Researcher: What is the starting design, and how does it sit?

The target is an HTH arsR-type domain-containing protein from a Thermoproteota archaeon: MNVDLLTEIMRGRGQKYRILLLAAEREVSREDVASSFGITVQAAGKELKELREMFLLEERARPNRKVYGLTELGKTVVESVRSAEQRISSEMRDKAMKIAERRLNELEARIRLAHERAEKMRKLGRDCSAVIREIERMKRERDILLRRMGKMGLRR

The starting minibinder is: MSKKEEKDKDFEEVFQIAKKELEKLFKLSKKKKIPKEVVALAIAAMQLTLPENADVIELLLPPDSDDEEVEEIIEEYAKELEKLYKKYEKKKK

Here is the predicted structure of the unmutated complex.
């Protein structure tokens, strides 16, 4: 599965918010929205009209074309949602990293105990090859977890 | 004990953060009479955050997970957020 594919499936649900984000950076026309989102100019015009009817966008006077900018309510919405989105993203990363650290500690403890078990079996003359194979499997699992933790780019 | 149940708890714990923020926005919408369309936009923004946090989802996966399992997990939690939105959505504005 590709995360980009899931994003494409859900594309239409976030379109109004993405239009507001675009308008937060610069005034937008129907053509800007159509180009940015790969939709018709007519569909873009409909979305802009609906956002104006919600009092989130307002028409701005510009020579030779109709453009839209954020109202004060629109700015408040964008700021509020951005703050929540940033908090969700930051807190989810922090929580997932703490879970991963707990799992790493538990896995390393299991590896140490398995080593002790194998050593005891060896001293008693018992075959510990199954325990050694378990240790190798757990070490591979540990390496995967460490790689994933490193991939997150880590601390805030 | 079940490894699947433990990992499902971990995913739920992480997604509780998103659920809490969405509930705050719904409660604020009721108290301050913020338009329902604004709340719907906040829900959509939170759904967009899930794909952006693919590294978070990957970190929580079992080591032997494949792409199909990742897609199922993402879809399941996107559906849970959608259910929460529908719970607070009013058909008439």
């Amino acid at each position: 599965m590709n995360v980009d594919l899931l994003t494409e499936i859900m594309r239409g649900r976030g379109q109004k918010y993405r239009i507001l984000l675009l308008a937060a950076e610069r005034e937008v026309s129907r053509e800007d929205v159509a180009s940015s989102f790969g939709i018709t100019v007519q569909a873009a015009g409909k979305e802009l009209k609906e956002l104006r009817e919600m009092f989130l966008l307002e028409e701005r006077a510009r020579p030779n074309r109709k453009v839209y900018g954020l109202t004060e309510l629109g700015k408040t919405v964008v700021e509020s949602v951005r703050s929540a989105e940033q908090r969700i993203s930051s807190e989810m990363r922090d929580k997932a990293m703490k879970i991963a650290e707990r799992r790493l500690n538990e896995l390393e403890a299991r590896i140490r105990l398995a080593h002790e078990r194998a050593e005891k079996m060896r001293k008693l003359g018992r075959d510990c090859s199954a325990v050694i194979r378990e240790i190798e499997r757990m070490k591979r699992e540990r390496d995967i977890l460490l790689r994933r933790m490193g991939k997150m780019g880590l601390r805030r | 004990m079940s490894k699947k149940e433990e990992k499902d708890k971990d995913f739920e714990e992480v997604f509780q953060i998103a659920k809490k923020e969405l509930e705050k926005l719904f409660k604020l919408s009721k108290k301050k009479k913020i338009p329902k369309e604004v709340v719907a936009l906040a829900i959509a923004a939170m759904q967009l955050t899930l794909p952006e946090n693919a590294d978070v989802i990957e970190l929580l996966l079992p080591p032997d997970s494949d792409d199909e399992e990742v897609e199922e997990i993402i879809e399941e939690y996107a559906k849970e957020l959608e259910k929460l939105y529908k719970k607070y959505e009013k058909k008439k504005k």

Modeller: The binder has three helices. The first lies along the target's R87 to R103 stretch. The second runs from the target's M54 and Y17 across to R148 and M152, and the third touches its N-terminus. Every structure and outcome here is computed, not measured.

Researcher: What happens in the first trial, with binder substitutions L60E and E71F?

Modeller: The modelled interface deteriorates. L60, ending helix 2, rests against the target's A96 and I99, while E71 in helix 3 touches its M1. The variant has no reliable placement. A charge may suit that nonpolar patch poorly, but either substitution could be responsible.

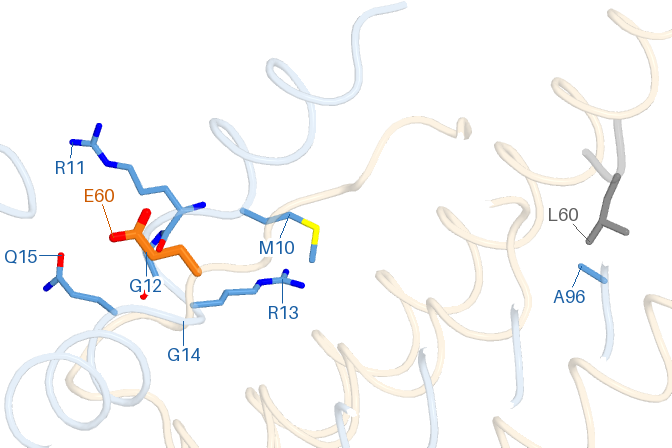
L60E is overlaid on the earlier pose near target M10 to Q15 and A96, with the old side chain gray, the new orange and target residues blue. These views use one predicted model apiece and draw its polar contacts as dashes; the description keeps to bonds found in a majority of the models.

Researcher: And M46F with T49S, both in helix 2?

Modeller: Predicted affinity is much higher, and this becomes the incumbent. M46 meets the target's I88, whereas phenylalanine reaches both I88 and M92. Serine keeps threonine's contact with the target's E85 and adds a hydrogen bond. The pose shifts, bringing helix 2 against the target's V81 and I9. Broader hydrophobic packing plausibly helps, though the two substitutions are not separated.

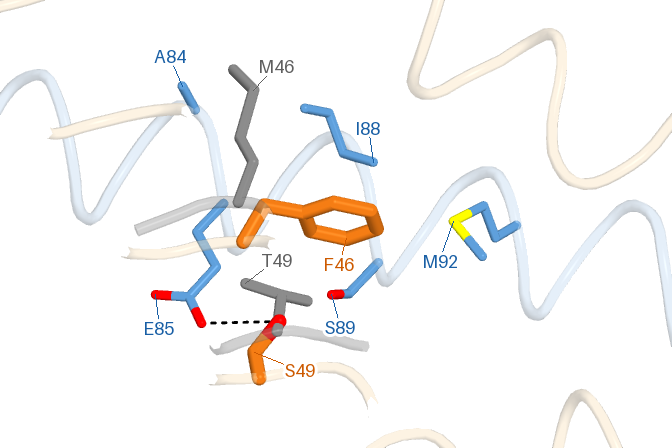
M46F and T49S are shown with target A84, E85, I88, S89 and M92.

Researcher: What about Q47K and L60P?

Modeller: They score far below the incumbent, with no dependable pose. Q47 touches the target's I9 and hydrogen-bonds to its R13, which could repel lysine. Proline might distort the end of helix 2, where L60's backbone bonds to the target's R103.

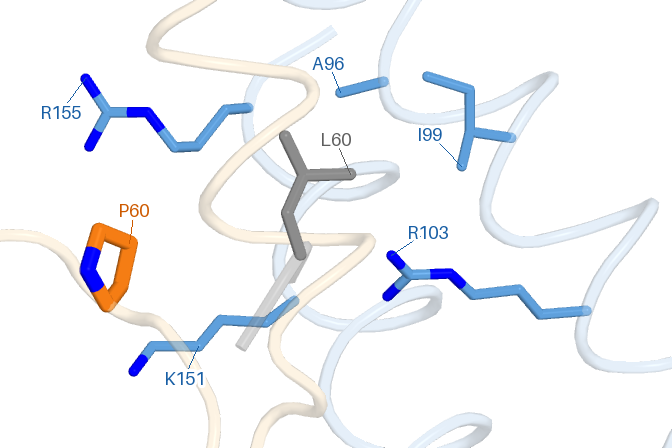
L60P is overlaid on the earlier pose beside target A96, I99, R103, K151 and R155.

Researcher: How do I17V and E58G fare?

Modeller: The pair is predicted to impair binding severely. In helix 1, valine keeps isoleucine's contacts with the target's E91, M92 and K95. In helix 2, glycine retains the backbone hydrogen bond to the target's R148, but loses glutamate's packing there and its salt bridge to K151. That loss seems the likelier cause.

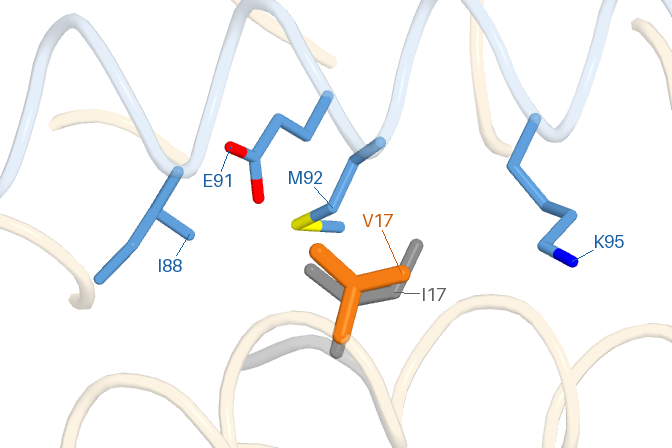
I17V is shown with target I88, E91, M92 and K95.

Researcher: What of S49F with E82D?

Modeller: Predicted affinity is lower. Phenylalanine still touches the target's E85 but cannot supply serine's hydrogen bond. In helix 3, aspartate preserves glutamate's salt bridge to the target's R13, so suspicion leans toward the ring.

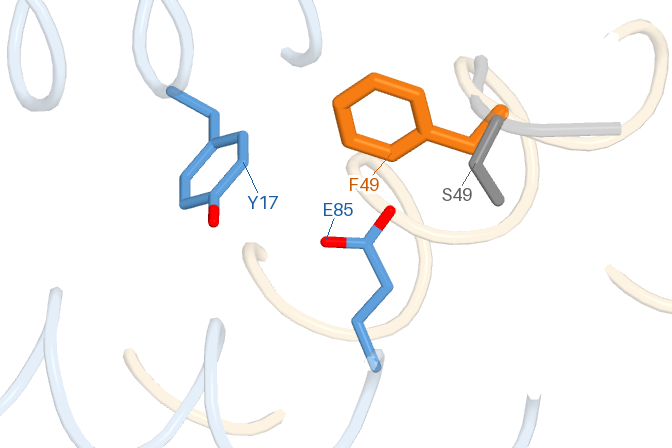
S49F is shown with target Y17 and E85.

Researcher: And E37P together with E58G?

Modeller: The modelled interface deteriorates sharply. Proline, early in helix 2, keeps glutamate's contact with the target's M54. Glycine again gives up the bridge to the target's K151, and binder S49 loses its hydrogen bond to the target's E85.

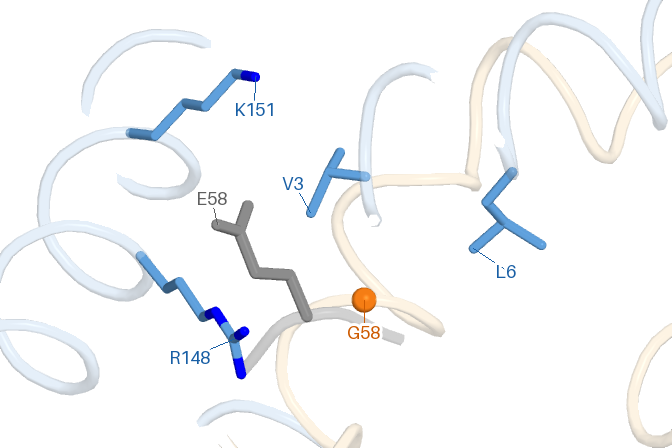
E58G is shown with target V3, L6, R148 and K151.

Researcher: Suppose E58G comes with V14I?

Modeller: That scores far below the incumbent. V14, in helix 1, sits against the target's M92, K95 and A96. The variant's placement is too uncertain to show what isoleucine does there.

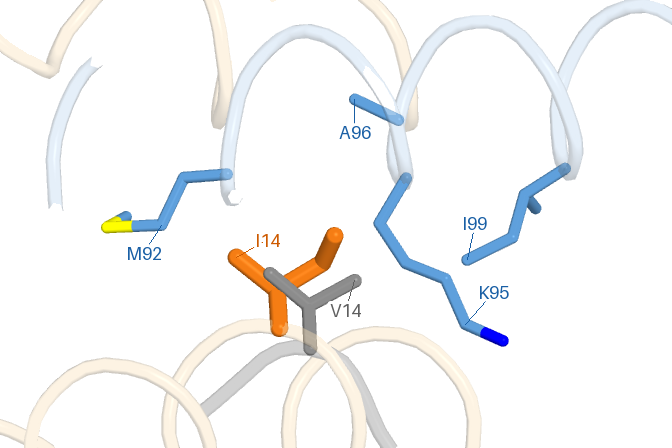
V14I is shown with target M92, K95, A96 and I99.

Researcher: What about V14I with A42M?

Modeller: The modelled interface improves, giving a new incumbent. Isoleucine keeps valine's target partners. In helix 2, A42 touches only the target's V81, while methionine also reaches V77. The longer, flexible side chain may fill that hydrophobic patch better, although this trial cannot divide the credit.

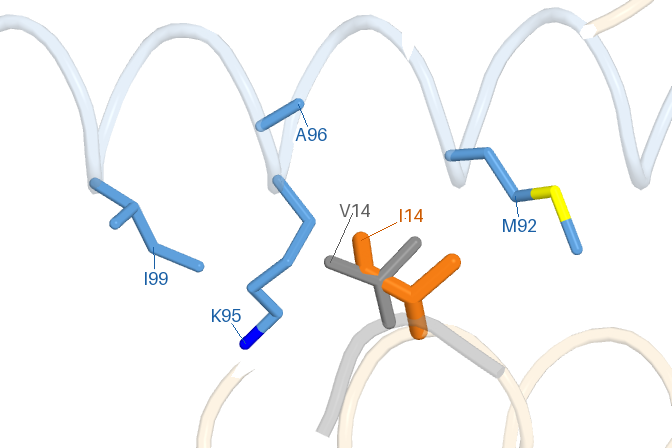
V14I is shown beside target M92, K95, A96 and I99.

Researcher: How does E58G do alongside E89K?

Modeller: The combination is predicted to be harmful. Position 89, in helix 3, makes no lasting target contact with either side chain. Glycine once more loses the side-chain contacts with the target's R148 and K151, strengthening the inference that E58 matters.

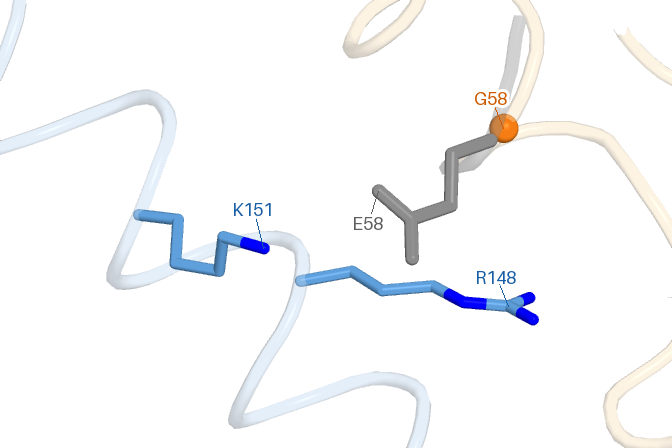
E58G is shown with target R148 and K151.

Researcher: And F46I with A78H?

Modeller: They are predicted to be harmless, scoring about level, so the incumbent stays. Here F46 covers the target's A84 and I88, and isoleucine keeps only A84. In helix 3, histidine trades alanine's contact with the target's L6 for M10. New binder contacts with the target's L73, T76 and S80 may offset the losses.

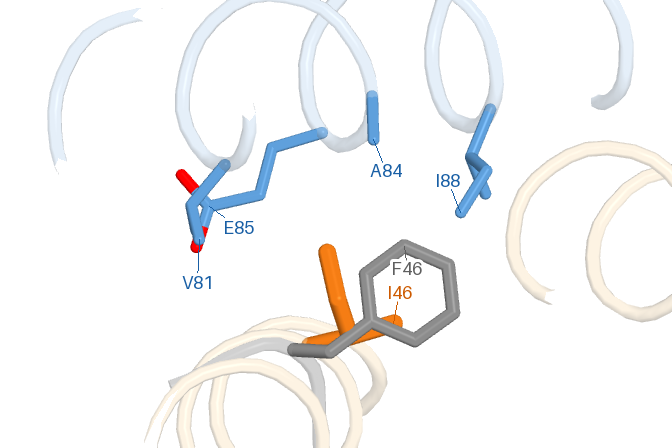
F46I is shown with target V81, A84, E85 and I88.

Researcher: What do E21N and K24A do in helix 1?

Modeller: Predicted affinity is much lower. E21 lies against the target's A84, R87 and I88, forming a salt bridge with R87. Asparagine keeps only I88 and adds a hydrogen bond to the target's E91. Alanine removes K24's positive charge from beside R87, but that relief apparently cannot repay the lost bridge and packing.

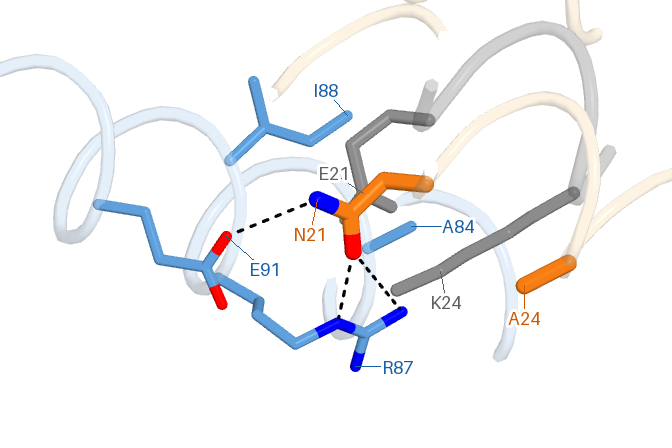
E21N and K24A are shown with target A84, R87, I88 and E91.

Researcher: What about Q47D and S49N?

Modeller: Together they are predicted to impair binding greatly. Aspartate loses glutamine's contact with the target's I9 and only grazes M10, perhaps being too short and charged for this nonpolar patch. Asparagine hydrogen-bonds to the target's E85, which serine only touches in this incumbent, so that bond is no guarantee of improvement.

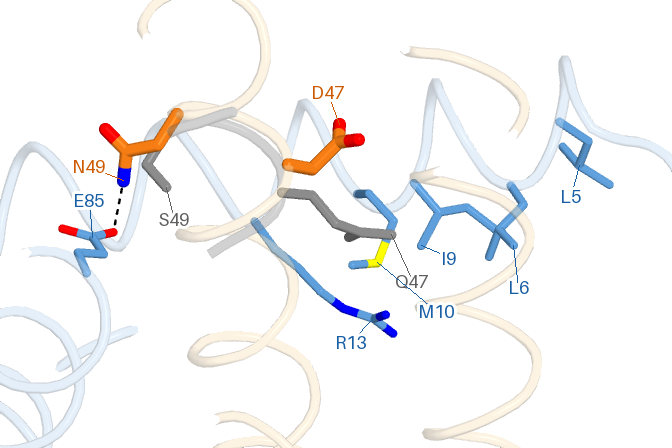
Q47D and S49N are shown with target L5, L6, I9, M10, R13 and E85.

Researcher: And S49F with V56E?

Modeller: The variant scores far below the incumbent. Phenylalanine adds the target's Y17 to serine's E85 contact. In helix 2, V56 nestles among the target's M92, R93 and M152. Glutamate loses M92 but gains A96 and a salt bridge to R155, while binder D55 loses its bridge to R93. Placing a charge against methionine may cost more than it gains.

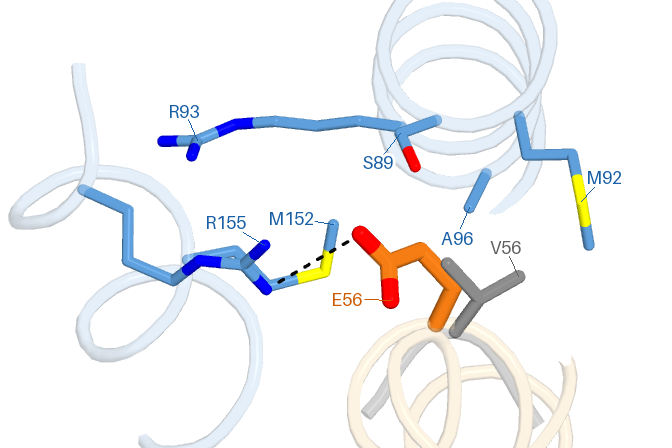
V56E is shown with target S89, M92, R93, A96, M152 and R155.

Researcher: How do I17V and E58G fare on this incumbent?

Modeller: The modelled interface deteriorates. Valine retains the target's I88, E91 and M92 and adds K95, so the missing E58 side chain again looks the likelier explanation.

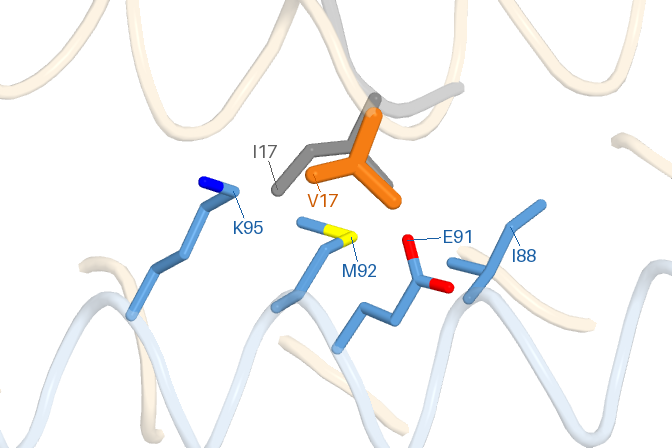
I17V is shown beside target I88, E91, M92 and K95.

Researcher: What about I34E and I74F?

Modeller: Predicted affinity is far lower, and no credible pose emerges. I34, in a loop, only brushes the target's L73, as I74 in helix 3 does its L6. Such light contacts do not explain the drop.

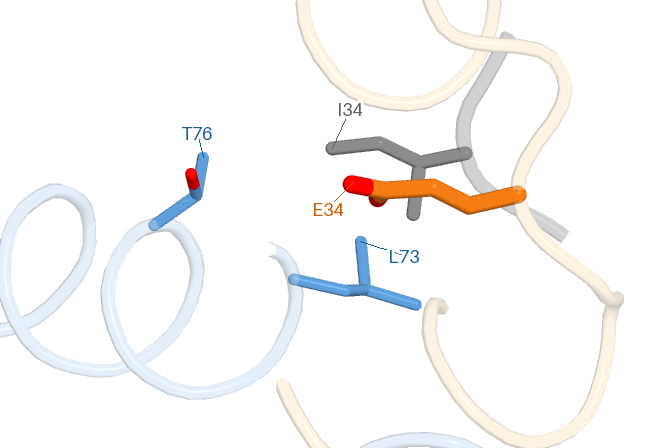
I34E is shown with target L73 and T76.

Researcher: Which design is best overall?

Modeller: The one carrying V14I, A42M, M46F and T49S, which scores far above the start with a confidently modelled interface: MSKKEEKDKDFEEIFQIAKKELEKLFKLSKKKKIPKEVVALMIAAFQLSLPENADVIELLLPPDSDDEEVEEIIEEYAKELEKLYKKYEKKKK

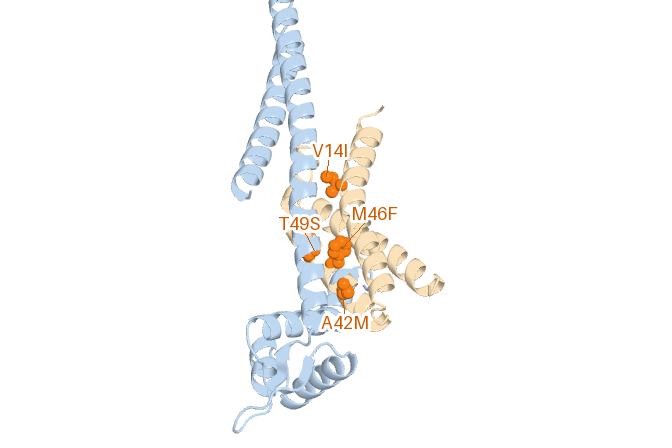
The final complex shows the target in pale blue, the binder in pale orange and the substituted side chains as orange spheres.

Researcher: What does this target want from a binder?

Modeller: The predictions favor a hydrophobic centre. Binder I14, I17 and F46 cover the target's A84 to A96 face, M42 reaches its V77 and V81, and V56, L59 and L60 lie against its M92, A96, I99 and M152. Position 46 also accepts isoleucine, at least alongside A78H.

Around that centre, they favor acidic side chains facing the target's basic ones, notably binder E21 opposite R87 and E58 opposite R148 and K151. Neutral glutamine at binder position 47 and small serine at 49 are worth keeping.

They disfavor variants with glycine at 58, larger residues at 49, charges at 47, 56 or 60, or proline at 60. Because substitutions always come in pairs, each single-position preference remains an inference.